# Substitutions in a nanobody directed at CutA

The target was the cation tolerance protein CutA from Leptospirillum.

Target sequence: MSVSLLLFSHPDVQAAEHLVRTLVEDRVIACGHLFPAGVSIYSWEGKTVRDQEVNVLVKLSRAACPVAMERIRAAHPYRVPEILSWSVEEGNPDYLEWVLSSSLLLRNEKESR

Starting nanobody binder, numbered sequentially along the chain: QVQLQESGGGLVQPGGSLRLSCIASGRTSDLIVMGWFRQVPGKERTFVSGIILGNDITYYVNSVKGRFTISRDRAKNTVYLQMNSLKPEDTAVYYCAARSLDLSEQYWGQGTQVTVSS

Modelled complex:
């Protein structure tokens, strides 16, 4: 069972934080680290575009990636948002196990509410 | 509403094999994942294995990797857990679980007992 990193950008820090919170609560991702808002610059053949965005680095199981990507895409204001993932080759074994157990999509038995 | 029914549990000797089945019925088209948990009396249920129904990606807790294999039959809405090289610590009630597309509901079967003893 493997761990993945997932990176996405978002123009609205509050919306990004809300999205990350819901993904954690739904056990889709183990955690998401929101970086301070930065500047995205694109420059090629004529014009430089400058946008303010936050980047979010997500840790999750590989199995949860398709669900996470679709949830992020569906909630994202852009039609073609930046959403990228990589496999983790090695890491702290206890941390990797925590990430896997926290992003299984399936919950342990839940107390009645 | 989804109903899950497990079968295939029983008594085996260490080193033996069992194949668990879980049949899903009802509103199954919204399910995105199915899997297995197990529970020893007095302890919480713990994850064993899961399968993503869209792309058949499988995953396992470390203690069963290489010994257990999850698979499914799309036509029968059935998920299997092939359990090989069974050990006494695998003794537990095994529960099938499934979760819906909107992630709001998770369904459980009634469980099937697996006992591994010499």

All structures were predicted and all outcomes came from comparing the modelled interfaces, so nothing was measured.

## 1. Q106E

The first candidate carried Q106E in CDR3, where the glutamine lay against target L106 and R107 and hydrogen-bonded to the R107 backbone. In this binder, the substitution reduced predicted binding, and the starting design remained the incumbent. The candidate could not be placed reliably on the target, so its contacts offered no explanation.

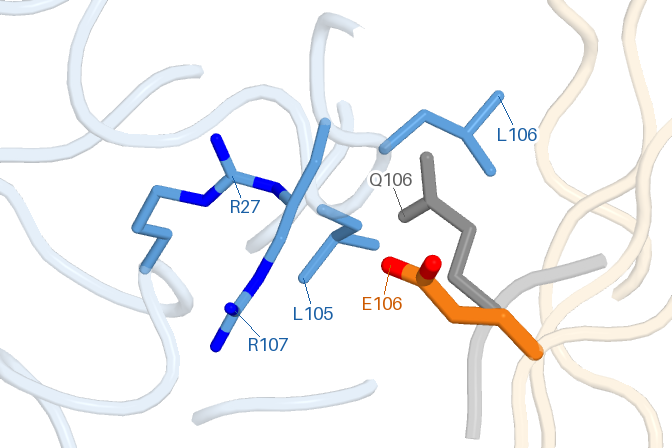
Q106E, with the old side chain in gray, the new in orange, and target R27, L105, L106 and R107 in blue. Dashes in these pictures mark polar contacts in a single prediction; the text goes by what most predictions agree on, which may be fewer bonds.

## 2. N55F

N55F replaced a CDR2 asparagine that only grazed target P66. With the incumbent as the baseline, it raised predicted affinity greatly and was carried forward. The new ring rested on target P66, as binder I57 now did, while binder I52 gained target V67 and L105. Aromatic rings pack well against proline, but the benefit may have come from closer seating of the whole loop.

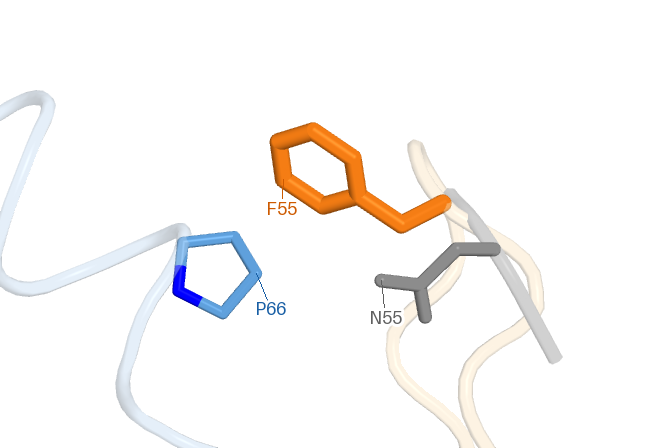
N55F beside target P66.

## 3. Y59W

Y59W enlarged a CDR2 tyrosine that contacted target M1, A63 and L104 and hydrogen-bonded to the L104 backbone. When it came to this substitution, modelled binding got much worse, and the incumbent stood. Tryptophan kept the packing partners but lost the hydrogen bond; binder I32 and I52 also left target V67, and binder L103 left target D26. The tyrosine hydroxyl probably helped position the binder.

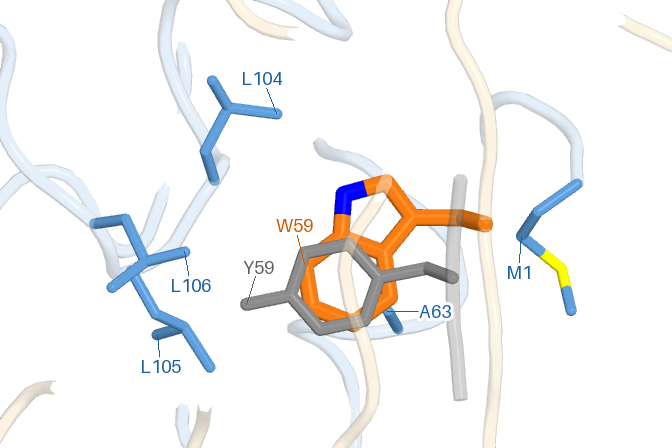
Y59W with target M1, A63 and L104 to L106.

## 4. I32L

I32L altered a CDR1 residue lying against target V67. In this binder, it boosted predicted binding, and the candidate became the incumbent. Leucine met the same valine, so no new partner explained the gain. Branching farther from the backbone may have given a better hydrophobic fit.

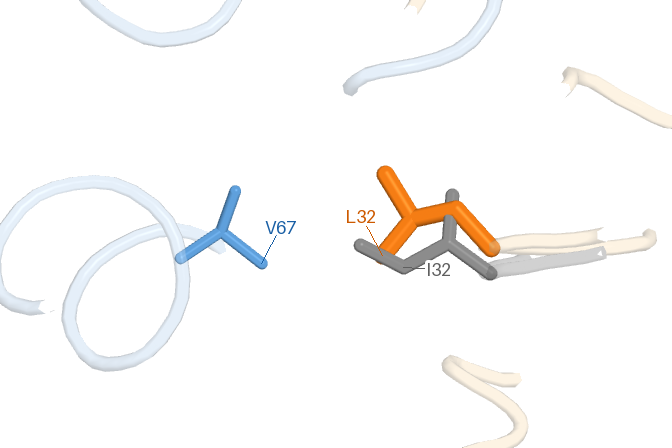
I32L beside target V67.

## 5. L32V

L32V shortened the CDR1 leucine that touched target V67. Relative to the incumbent, it lowered computed affinity, and leucine was retained. Valine made no consistent contact with the target, suggesting that this position needed reach as well as hydrophobicity.

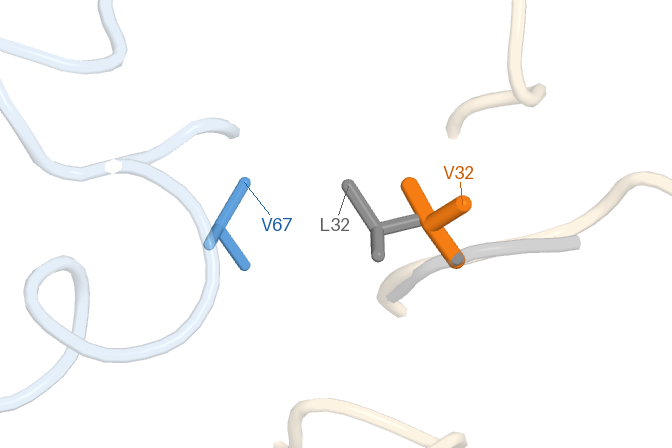
L32V beside target V67.

## 6. R99Q

R99Q replaced a CDR3 arginine that hydrogen-bonded to the backbones of target D26 and L105. It also packed against target D26, forming a salt bridge, and against target R107 despite their like charges. With glutamine, predicted binding got worse, and arginine stayed. The new side chain only brushed target L105, L106 and R107. Any relief of charge repulsion was apparently outweighed by the lost interactions.

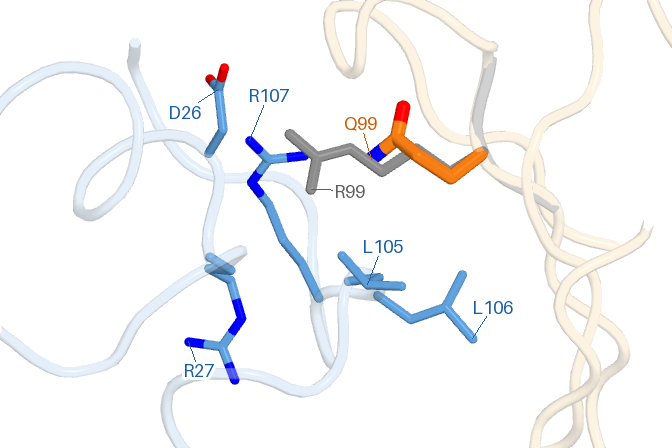
R99Q with target D26, R27 and L105 to R107.

## 7. G35Y

G35Y added a large ring in CDR1, where glycine had made marginal contact with target L106. In this binder, it sharply reduced modelled binding and was discarded. No dependable arrangement of the complex emerged. Tyrosine may have crowded the space beside target L106, although no contacts were available to confirm this.

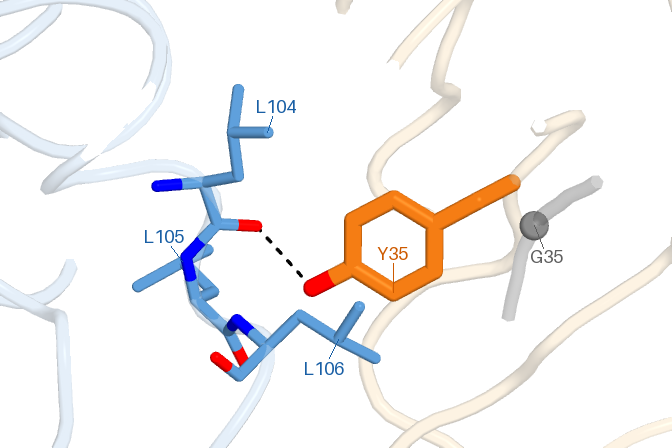
G35Y with target L104, L105 and L106.

## 8. Y59V

Y59V removed the CDR2 ring that met target M1, A63 and L104, together with the hydroxyl able to bond to the L104 backbone. Against the incumbent, it lowered predicted affinity greatly and was rejected. Valine retained only packing with target L104. Binder I52, I57 and R99 lost their packing against target V67, P66 and D26, respectively, suggesting that the smaller residue loosened the wider interface.

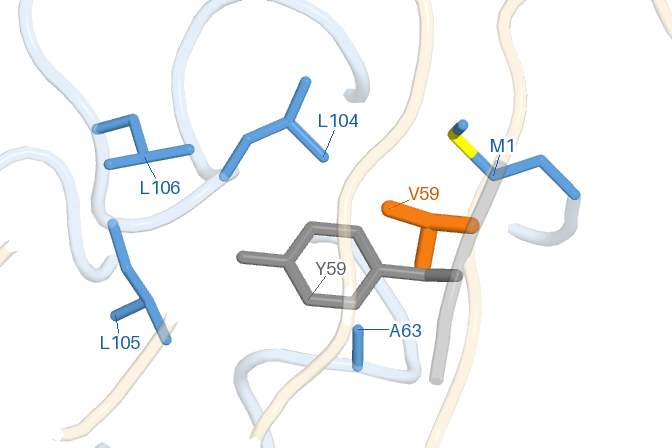
Y59V with target M1, A63 and L104 to L106.

## 9. Y59N

Y59N put a small polar residue in place of the same tyrosine, which spanned target M1, A63 and L104. Here, computed binding got much worse, and tyrosine was kept. Asparagine touched only target A63 and made no bond to the L104 backbone; binder I52 and R99 again lost packing against target V67 and D26. Polarity evidently could not replace a ring holding a hydroxyl at a suitable distance.

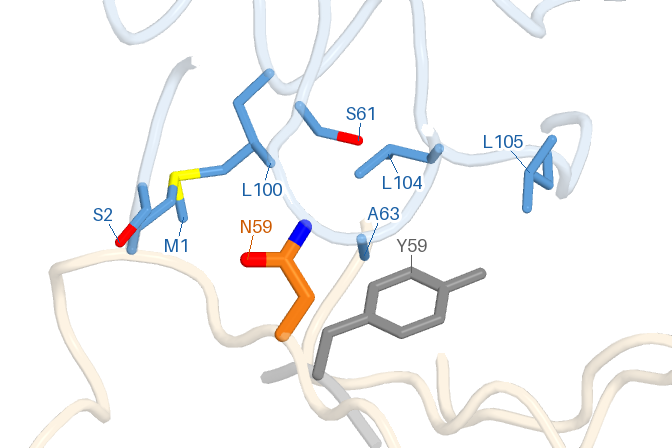
Y59N with target residues including M1, A63, L104 and L105.

## 10. I52L

I52L moved the branch of a CDR2 side chain resting on target V67 and L105. In this binder, it did not appreciably alter predicted binding, and the incumbent remained. Leucine kept target V67 but not L105, and binder R99 stopped packing against target D26. Those two contacts therefore seemed dispensable in this setting.

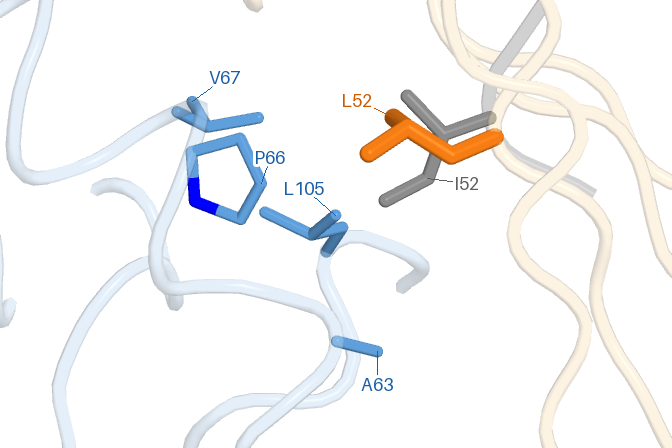
I52L with target A63, P66, V67 and L105.

## 11. L103K

L103K introduced a positive charge in CDR3, where leucine lay against target D26 and R71. With the incumbent as the baseline, it lowered expected affinity and was dropped. Lysine found no stable partner, although binder F55 gained target V67 and the backbone of binder S104 hydrogen-bonded to target R107. Lost nonpolar packing was the likely cause, perhaps compounded by repulsion from target R71.

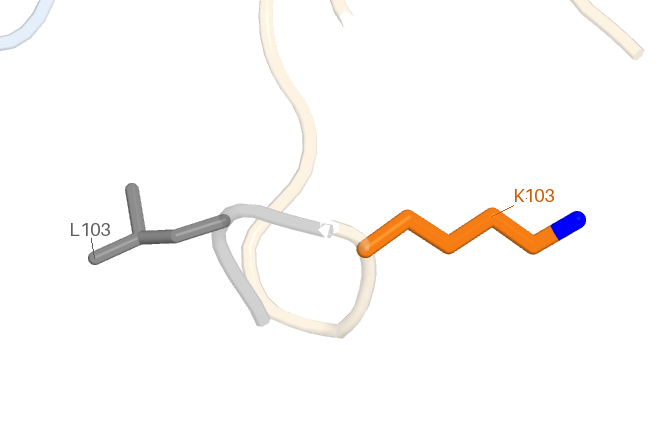
L103K, with the previous binder superimposed on the new pose.

## 12. R99Y

R99Y placed an aromatic residue where the CDR3 arginine had engaged target D26, L105 and R107. When it came to tyrosine, modelled binding got much worse, and the incumbent held. The ring merely skimmed target D26 and L105 to R107. Binder F55 gained target V67, but binder L32 lost it and binder L103 lost target D26. A rigid ring probably could not reproduce arginine's backbone hydrogen bonds.

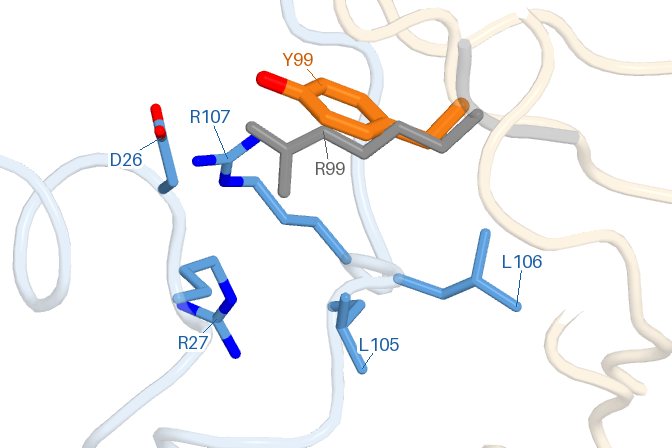
R99Y with target D26, R27 and L105 to R107.

## 13. I57Y

I57Y enlarged a CDR2 residue seated on target A63 and P66. In this binder, it reduced predicted binding and was not retained. Tyrosine kept only target A63, while binder I52 parted from target V67. This helical surface appeared to suit a compact aliphatic side chain better than a long ring.

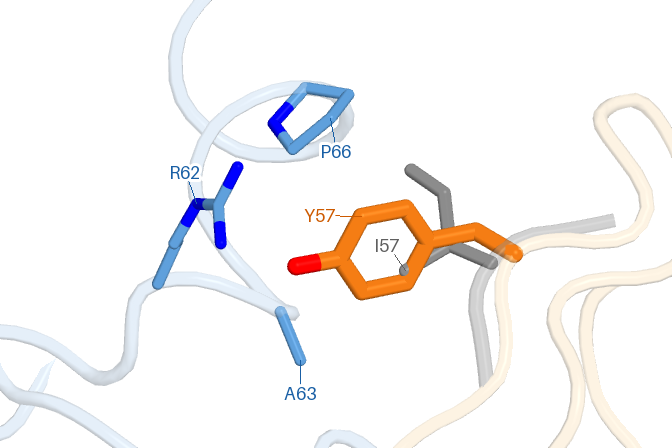
I57Y with target R62, A63 and P66.

## 14. L103N

L103N exchanged the CDR3 leucine touching target D26 and R71 for a neutral amide. Compared with the incumbent, it lowered computed affinity, and leucine stayed. Like lysine, asparagine made no lasting target contact, which implicated lost nonpolar packing more than charge alone.

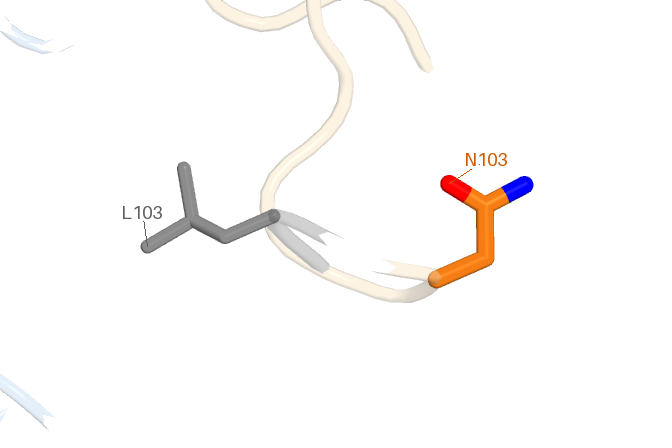
L103N, with the previous binder superimposed on the new pose.

## 15. L103F

L103F set an aromatic ring at the same CDR3 contact with target D26 and R71. With this substitution, predicted binding got better, and the candidate became the incumbent. Phenylalanine kept both partners and added target V28, while binder R99 lost its packing and salt bridge with target D26. The broader nonpolar surface presumably more than repaid that loss.

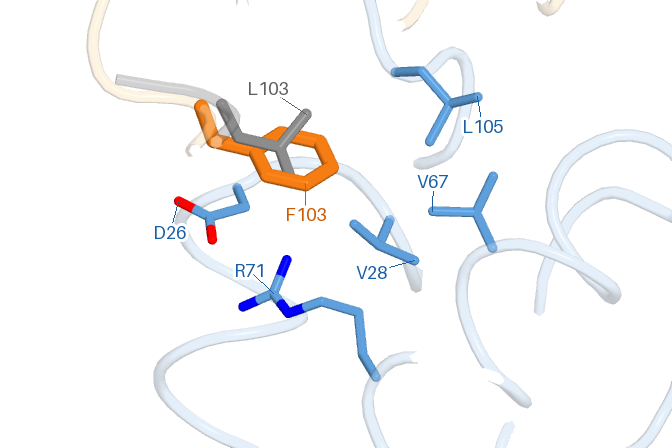
L103F with target D26, V28, V67, R71 and L105.

## 16. F55N

F55N restored the original CDR2 residue in place of the ring on target P66. In this binder, it left modelled binding about the same, and phenylalanine was retained. Asparagine again scarcely reached the proline, so the contacts did not explain the contrast with the large earlier gain. Binder L32 and F103 may have made the ring less necessary.

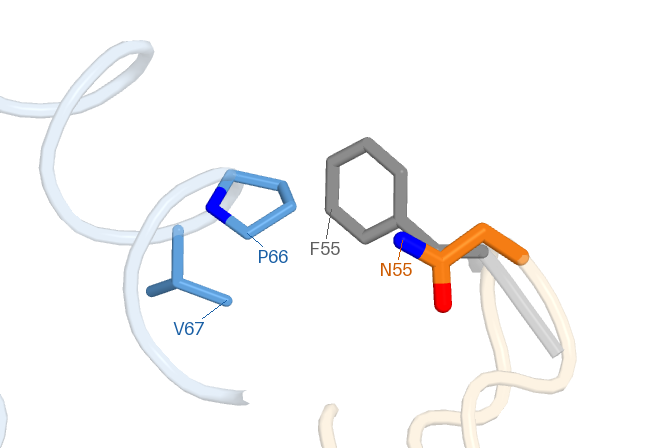
F55N with target P66 and V67.

## 17. R99G

R99G removed the CDR3 side chain that still bonded to the backbones of target D26 and L105 and lay along target R107. With the incumbent as the baseline, it lowered predicted affinity and was rejected. Glycine made only glancing contact with target L106, although binder F103 gained target L105. As the salt bridge was already absent, arginine's value probably lay in its hydrogen bonds and packing.

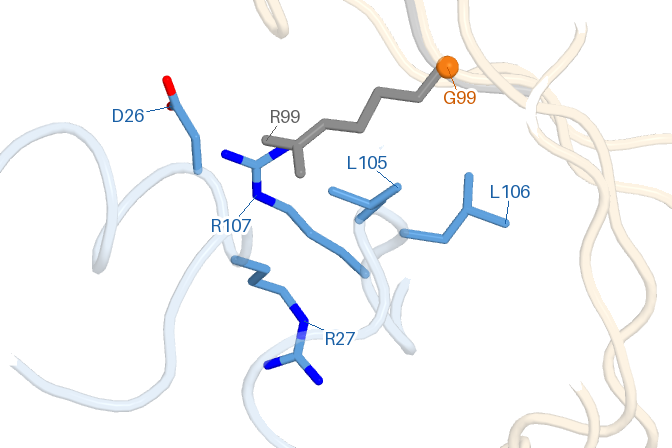
R99G with target D26, R27 and L105 to R107.

## 18. R99H

R99H substituted a short polar ring for the arginine that linked the target D26 and L105 backbones and touched target R107. When it came to histidine, computed binding got worse, and the incumbent stood. Histidine only grazed target L105, L106 and R107. Although able to donate hydrogen bonds, it probably lacked the reach to make those of arginine.

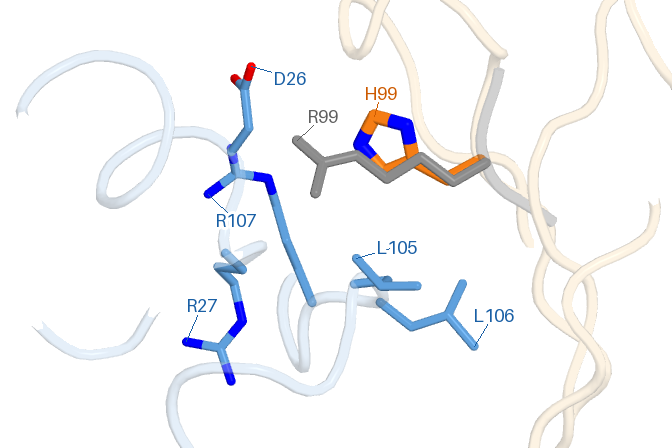
R99H with target D26, R27 and L105 to R107.

## The resulting design and the preferences of CutA

The best design carried I32L/N55F/L103F. Its interface was modelled with confidence, and its predicted binding was far better than that of the starting nanobody.

Final sequence: QVQLQESGGGLVQPGGSLRLSCIASGRTSDLLVMGWFRQVPGKERTFVSGIILGFDITYYVNSVKGRFTISRDRAKNTVYLQMNSLKPEDTAVYYCAARSLDFSEQYWGQGTQVTVSS

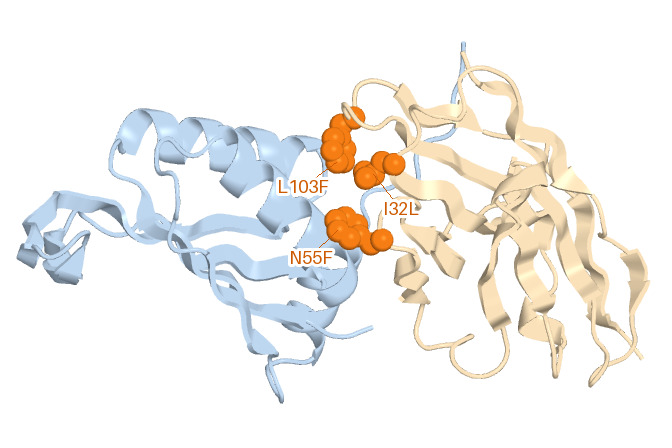
The whole final complex, with the target in pale blue, the binder in pale orange and the side chains of I32L/N55F/L103F as orange spheres.

The predictions favored a binder that hydrogen-bonded to the backbone of the target's L104 to R107 loop segment while covering the neighboring helices with nonpolar side chains. Binder Y59 and R99 appeared to anchor this arrangement, since every replacement tried weakened predicted binding, always severely at position 59. Binder Q106 supplied another backbone bond and was preferred to glutamate. Binder V33, F37, F47 and W108 also lined the target's loop region but were never varied.

On the helices, the predictions favored leucine at binder position 32 against target V67, isoleucine at 57 against target A63 and P66, and phenylalanine at 103 against target D26, V28 and R71. Binder position 52 accepted isoleucine or leucine, while phenylalanine at 55 helped greatly in the starting design but mattered little later. The changes to avoid in the binder were replacing Y59 or R99, introducing a bulky tyrosine at 35 or 57, shortening the side chain at 32, and placing a polar or positively charged residue at 103.